# Designing a minibinder against dephospho-CoA kinase

The binder covered a largely hydrophobic surface formed by two helices and their adjoining loops on dephospho-CoA kinase from unclassified Flavobacteriales. The starting design, an 84-residue minibinder, laid three strands across this patch.

Target sequence: MIKVGITGGIGVGKTHICNILKKMGYSIFSSDQVSKKIVSENTFVRDQIRKFFGEDIIENEKISREKLAIQVFSNKEKLKKLNEIVHPFVKKEFDNWMSNRYDEKVVFKEAAILFEANSHKNLDYVVCVTAKLQDRINRVMQRDKVDSDSVEKRISMQMSQIEKEKLSDFVIFNSKDDLVLPQIIKALKKIFDLQ

Starting binder: MKNVLKAFEELEEVAKKAGLGAYLMMLLKKNGYRLTVFLESKKTNKISSFIVGEYNPLVSDEENERRAVEGIRKVTKKVEKLLQ

Backbone model:
């Protein structure tokens, strides 16, 4: 089984690439969605988050993702701690998810913070999705109804795209004028040829 | 698969006229395959996909090929409707 990571910073369109891979018939593990589920449903994780971040992020006996996001928005150490609490459970879910897919030649793991969470070490290849900065900003502004300064601050909290590209085996460009299908097909062909 | 590739070449020509990139993908499975056509608009970057064939072990290779050719031709007809 070949394990391929799909990563990219906010606004690059990583989900678009993953949706195409799903339509190609590949299995995709969404680390971002699994993380959200763990935070909402795992009582041990919720207790650890409550301990570290305080009671003011609790609404109706649930963690408010909006209030939690505010606390980590401009604080790299708080973001790092949140990831440390959640990451072991995401890893366990990924391992369980893979164990049910013995017959699949390749599987994909999608994560915005793949390198930052050190999740790339158990993967055979990493694909970085990137786009021009202005395209990324425009997409997030339109999606989240926020101003450009807010988006730029969120981008600064992540590892740079240049660093992600350097650490990745393949790069897919998803700016406004890019065609993504030829790039996906080329990367897949190279991955299968290397095996 | 020779006839599948010929049908796909016809689709490629029609798609080009409509400003679309066309791609034929085979997903290999343990006991067969799935064929999918992707269309990508060069203007809007919109992507559409169509499953055009799925290996059926209960029919001949010729019938599997005929079904895939038919699937591709249905996509060709959809693209032709985009042309005036």
């Amino acid at each position: 089984m070949i394990k391929v990571g799909i990563t990219g910073g906010i606004g690059v369109g990583k989900t678009h690439i993953c949706n195409i891979l799903k339509k190609m018939g590949y299995s995709i593990f969404s680390s971002d969605q699994v993380s959200k589920k763990i935070v909402s449903e795992n009582t041990f994780v919720r207790d650890q988050i409550r301990k570290f971040f305080g009671e003011d992020i609790i609404e109706n006996e649930k963690i408010s993702r909006e209030k939690l996001a505010i606390q980590v928005f401009s604080n790299k150490e708080k973001l790092k701690k949140l990831n440390e609490i959640v990451h072991p459970f995401v890893k366990k879910e990924f391992d369980n998810w893979m164990s049910n897919r013995y017959d699949e030649k390749v599987v994909f793991k999608e994560a915005a913070i793949l390198f930052e969470a050190n999740s790339h070490k158990n993967l055979d290849y990493v694909v970085c999705v990137t786009a021009k900065l202005q395209d990324r900003i425009n997409r997030v502004m339109q999606r989240d109804k926020v101003d450009s300064d807010s988006v730029e601050k969120r981008i600064s909290m992540q590892m740079s795209q240049i660093e992600k590209e350097k650490l990745s085996d393949f790069v897919i460009f998803n700016s406004k004028d890019d065609l993504v299908l030829p790039q996906i097909i080329k990367a897949l062909k190279k991955i299968f040829d290397l095996q | 698969m020779k006839n599948v590739l010929k049908a796909f070449e016809e689709l490629e020509e029609v798609a080009k006229k409509a400003g679309l990139g066309a791609y034929l993908m085979m997903l290999l499975k343990k006991n067969g395959y799935r064929l999918t056509v992707f269309l990508e608009s060069k203007k809007t970057n919109k992507i559409s996909s169509f499953i055009v064939g799925e290996y059926n072990p209960l029919v001949s290779d010729e019938e599997n090929e005929r079904r895939a050719v038919e699937g591709i031709r249905k996509v060709t007809k959809k693209v032709e409707k985009l042309l005036q």

No experiment stood behind these structures or binding outcomes; all were predictions.

On the binder's first strand, Tyr23, Met25 and Leu27 spanned a target surface running from Leu181 to Tyr26. The second strand supplied Phe38 and Glu40, and the third supplied Ile47 and Ser49. Each variant was compared with the current lead, initially the starting design.

## Variant 1

Introducing L27Y, E40A and K42M gave a steep decline in predicted binding. No reliable complex emerged. Binder Glu40 had hydrogen-bonded to the backbone of target Val180 and Leu181, which an alanine side chain cannot do. Binder Leu27 had touched target Gly25 and Tyr26, and Lys42 had touched target Leu179, so any of the edits could have contributed.

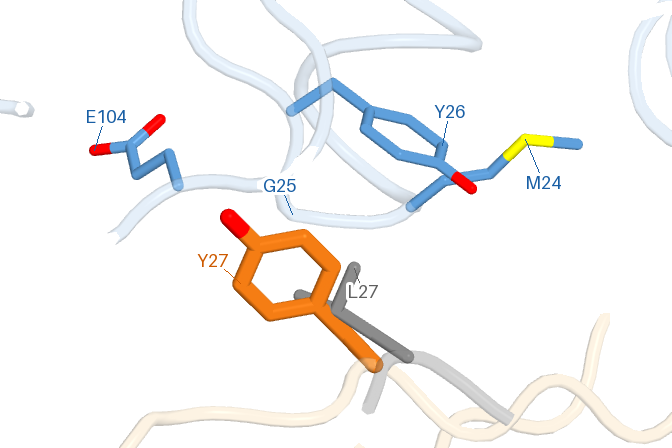
L27Y is shown near target Gly25 and Tyr26, with old side chains gray, new ones orange and target residues blue. In every panel, a dashed line is a polar contact in that particular model; the text follows the consensus of the predictions, so the two can differ.

## Variant 2

F38V and I47T rendered the binder far less potent in the prediction, with no dependable placement. Binder Phe38 had covered target Lys23, Met24 and Leu181, while Ile47 had met target Ile20 and Leu181. Shrinking both, and making one polar, probably left this hydrophobic patch poorly covered.

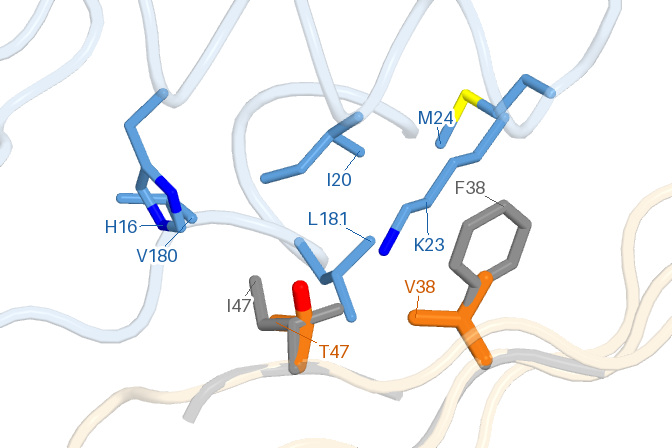
F38V and I47T are overlaid on the earlier pose, near target Ile20, Met24 and Leu181.

## Variant 3

The thing to know about N45G, I47V and D61E was that they strengthened the predicted interaction. Binder Val47 kept isoleucine's contacts with target Ile20 and Leu181, added His16, and made a backbone hydrogen bond to target Lys23. Binder Gly45 gave up asparagine's hydrogen bond to the target Lys176 backbone and only grazed His16. Position 61 had no stable contact before or after.

Elsewhere, binder Met25 traded target Ile185 for Tyr26, Leu27 lost target Tyr26, and Glu40 also rested against target Val180. Smaller side chains may have let the sheet settle differently, though no edit was isolated. This variant became the current lead.

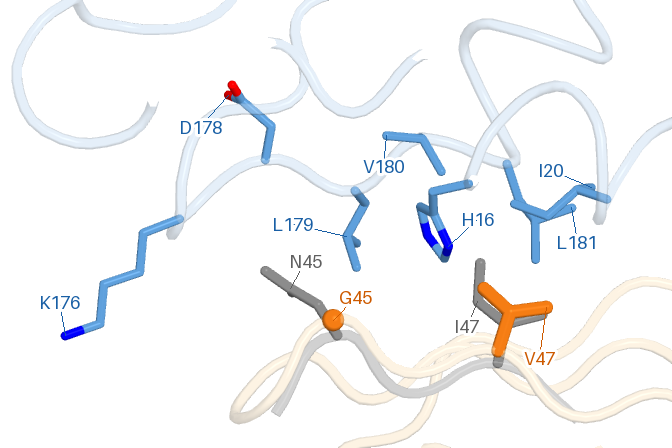
I47V and N45G are shown near target His16, Ile20, Lys176 and Leu181.

## Variant 4

Next came L27Q, K42L and V47A, and predicted affinity worsened sharply. The binding geometry was uncertain. Alanine probably could not fill the space binder Val47 had occupied against target His16, Ile20 and Leu181, although the binder's contacts with target Gly25 and Leu179 were also at stake.

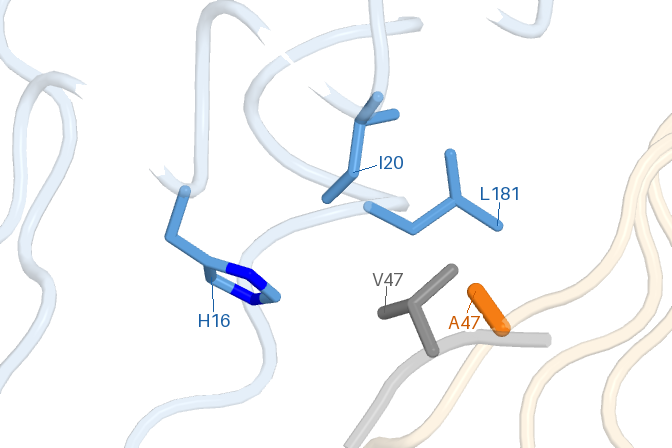
V47A is shown beside target His16, Ile20 and Leu181.

## Variant 5

Introducing Y23F, F38L and E40L brought a decline in predicted binding. Binder Phe23 lost target Pro182, and Leu38 lost target Lys23. Binder Leu40 touched target Leu181 and Pro182 but gave up Leu179, Val180 and the backbone hydrogen bonds. New contacts, including a hydrogen bond from binder Ser49 to the target Lys23 backbone, apparently did not compensate. Even a hydrophobic surface can have backbone groups that need polar partners.

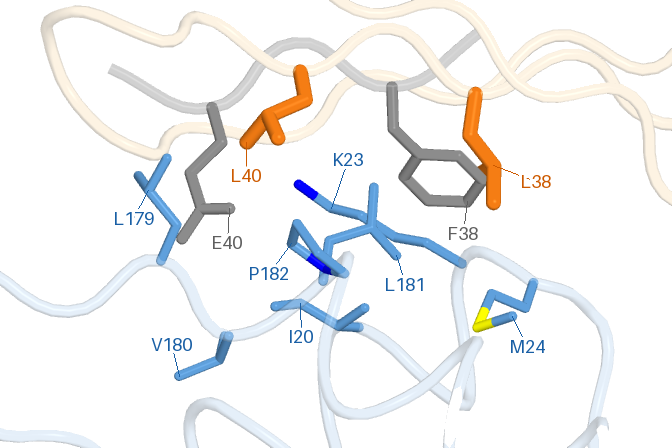
E40L and F38L are shown near target Lys23, Met24, Val180 and Leu181.

## Variant 6

E40Q and V47K rendered the binder much less potent by prediction, and its position was unresolved. Binder Lys47 brought a charge to valine's place against target Ile20 and Leu181. Glutamine at binder position 40 could still hydrogen-bond, but lacked the carboxylate that probably suited the target's backbone NH groups.

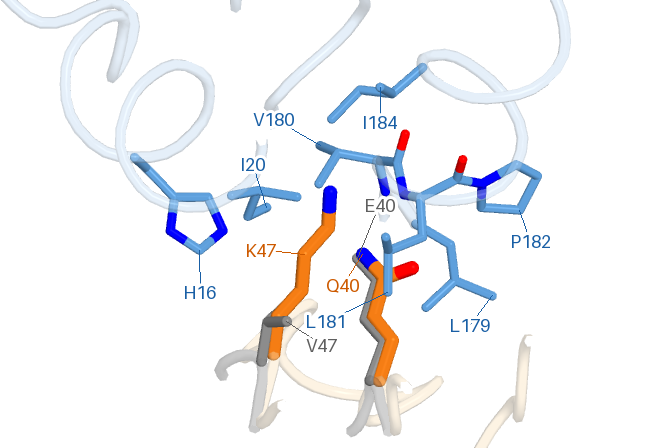
E40Q and V47K are overlaid on the earlier pose, near target Ile20, Val180 and Leu181.

## Variant 7

The thing to know about Y23W and E40Y was that they greatly weakened the modelled interaction. No trustworthy arrangement was found. Binder Tyr23 and Glu40 had both touched target Leu181, so enlarging both may have crowded it while removing the carboxylate's hydrogen bonds.

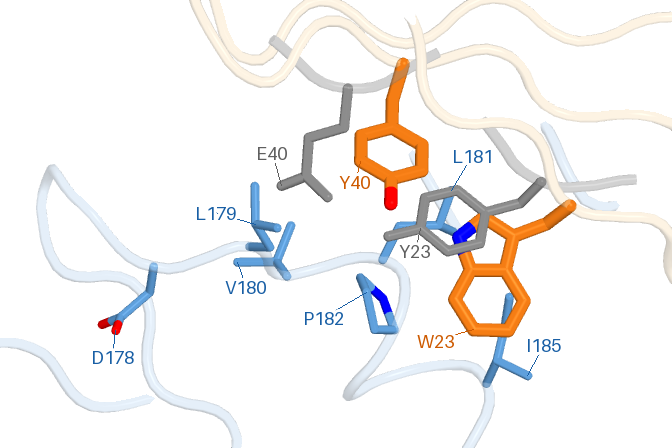
E40Y and Y23W are shown around target Leu181 and Pro182.

## Variant 8

With T36N, F38Y and V47S, expected affinity worsened greatly, and the binder could not be placed reliably. Binder Thr36 had made no lasting contact. The other edits put hydroxyls where binder Phe38 and Val47 had met target Met24, Ile20 and Leu181, and burying a hydroxyl without a partner is usually costly.

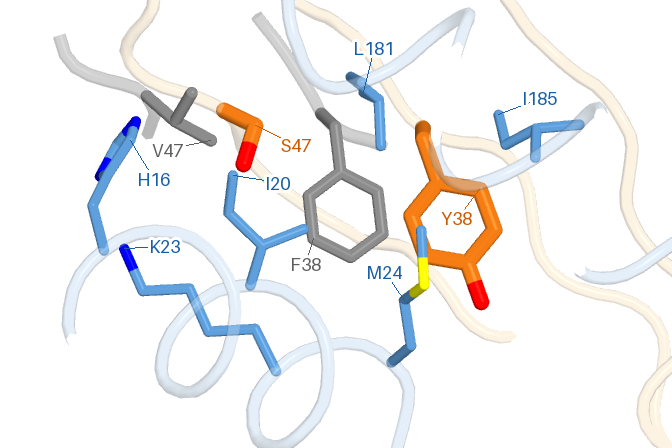
V47S and F38Y are shown near target Ile20, Met24 and Leu181.

## Variant 9

Introducing T36Y and E40W produced a large decline in computed binding, with no credible docking. Binder position 36 had offered no stable contact to lose. The likelier cause was binder Trp40, whose bulky ring could not reproduce glutamate's hydrogen bonds to target Val180 and Leu181.

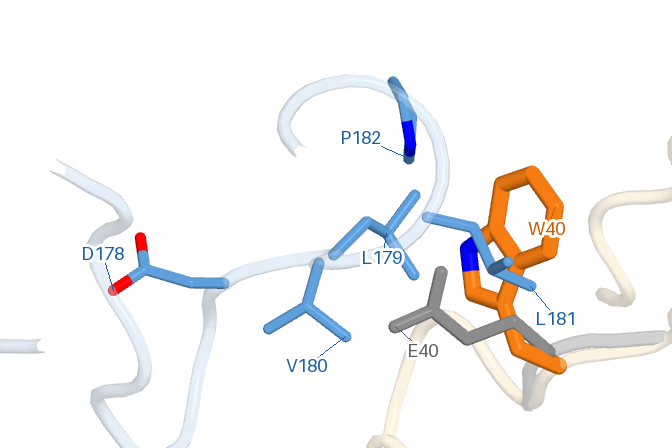
E40W is overlaid on the earlier pose, near target Leu179, Val180 and Leu181.

## Variant 10

M25Y and L58N rendered the binder far more potent in the prediction. Binder Met25 had touched target Met24 and Tyr26. The new tyrosine kept both, reached target Ile185 and Leu188, and hydrogen-bonded to target Tyr26. Its ring plausibly bridged the two helices while its hydroxyl found a partner.

Binder Leu27 regained target Tyr26, while Val47 lost its backbone hydrogen bond. Binder position 58 made no stable contact either way, so the contacts pointed to Tyr25, although the edits were not separated. This variant became the current lead.

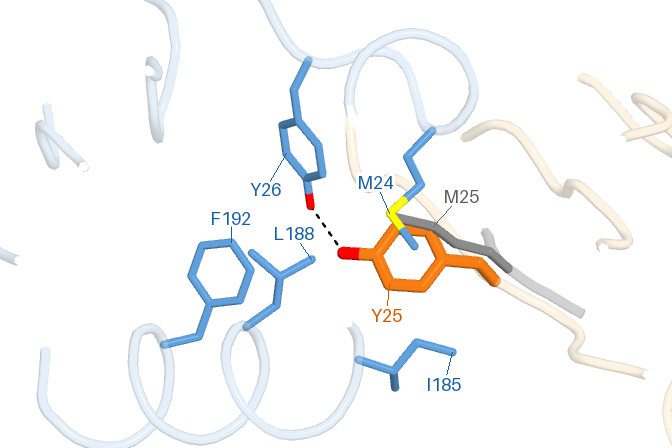
M25Y is shown among target Met24, Tyr26, Ile185 and Leu188.

## Variant 11

The thing to know about Y23V, Y25Q and V47T was that they severely weakened the predicted interaction. Binder Gln25 touched target Met24 and hydrogen-bonded to its backbone, but lost Tyr26, Ile185 and Leu188. Binder Val23 lost target Pro182, and Thr47 lost target Leu181. The new hydrogen bond seemed a poor exchange for so much nonpolar contact.

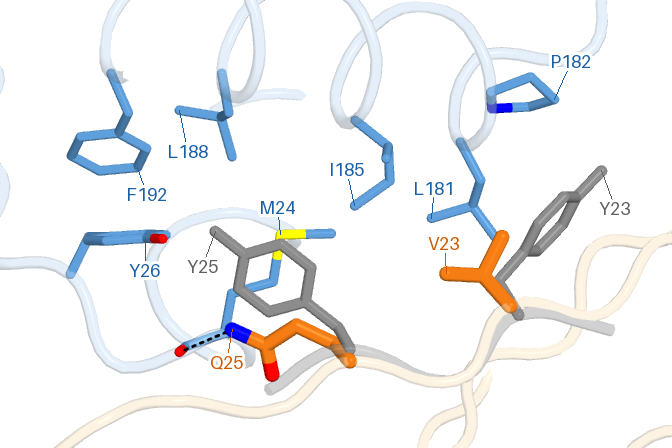
Y25Q and Y23V are shown near target Met24, Tyr26, Pro182 and Ile185.

## Variant 12

After Y23F and F38Y, modelled affinity worsened sharply, leaving no convincing complex. Binder Phe23 had still allowed a defined pose in variant 5, so suspicion fell more on Tyr38. Its hydroxyl may have fitted poorly where phenylalanine had lain among target Ile20, Lys23, Met24 and Leu181.

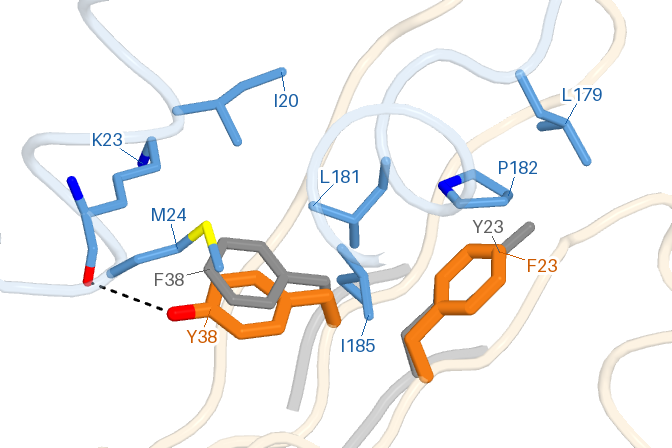
F38Y and Y23F are shown near target Ile20, Met24, Leu181 and Pro182.

## Variant 13

Introducing Y25W, L27E and F38A caused a steep decline in expected binding, with the pose in doubt. Binder Ala38 lacked the ring that had covered target Met24 and Leu181. Binder Trp25 lacked tyrosine's hydroxyl, and Glu27 put a charge where leucine had met target Gly25 and Tyr26. Each was a plausible liability.

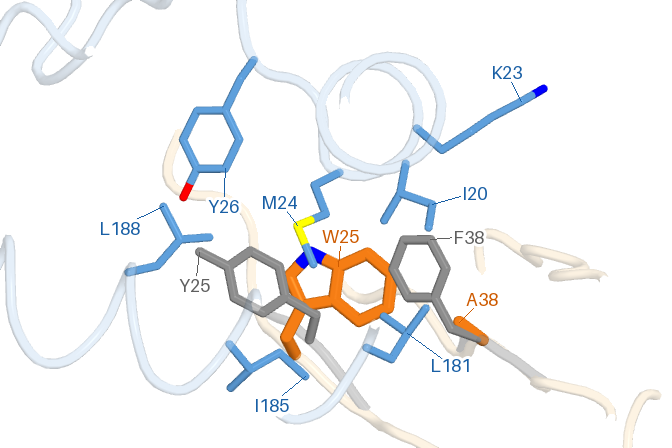
Y25W and F38A are overlaid on the earlier pose, near target Met24, Tyr26 and Leu181.

## Variant 14

Y25E, E40Q and V47I rendered the binder far less potent by computation, with no secure placement. Binder Ile47 had been tolerated in the starting design. The likelier problems were swapping binder Tyr25 for a charge beside target Ile185 and Leu188, and removing the binder's carboxylate at position 40.

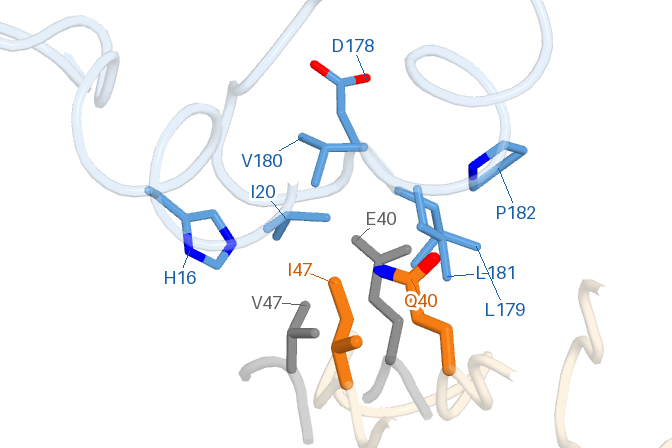
E40Q and V47I are shown near target His16, Ile20, Val180 and Leu181.

## Variant 15

The thing to know about F38I, V47I and S49I was that they greatly weakened the predicted interaction. The complex was again ill defined. Branched isoleucine may have been a poor substitute for binder Phe38's flat ring, while enlarging binder Val47 and Ser49 could have crowded target Ile20 and Lys23.

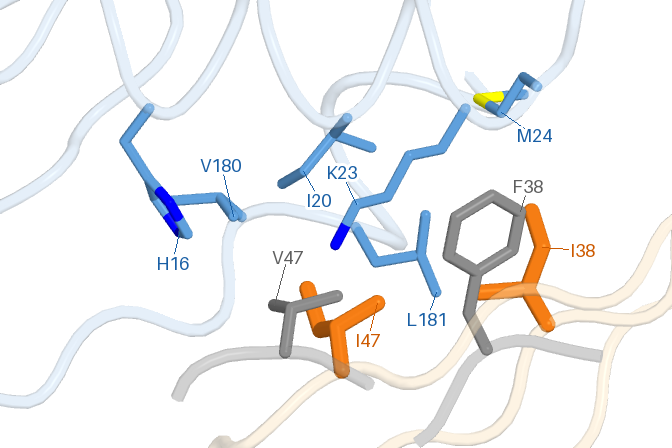
F38I and V47I are shown near target Ile20, Lys23, Met24 and Leu181.

## What the predictions favored

Variant 10 was the best design, carrying M25Y, N45G, I47V, L58N and D61E. Its modelled interface was confident, and its predicted binding far exceeded that of the start.

Final binder: MKNVLKAFEELEEVAKKAGLGAYLYMLLKKNGYRLTVFLESKKTGKVSSFIVGEYNPNVSEEENERRAVEGIRKVTKKVEKLLQ

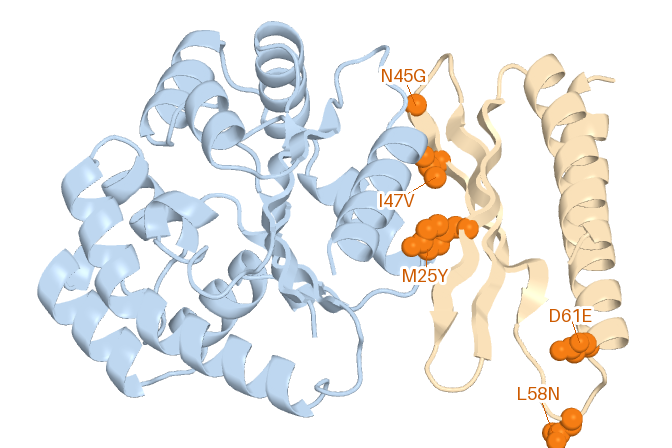
The final complex is shown with the target pale blue, the binder pale orange and side chains that differ from the start as orange spheres.

The predictions favored nonpolar cover around target Leu181, supplied by the rings of binder Tyr23 and Phe38 and by compact Val47. They favored tyrosine at binder position 25, reaching target Ile185 and Leu188 while hydrogen-bonding to target Tyr26, and glutamate at binder position 40, pairing with the backbone of target Val180 and Leu181. Binder Leu27, Lys42 and Ser49 lined the edges.

Because edits always came in groups, these preferences remained inferences. The changes to avoid appeared to be replacing binder Glu40, shrinking Phe38 or giving it a hydroxyl, trading away the tyrosines at 23 and 25, and putting a tiny, polar or charged side chain at position 47.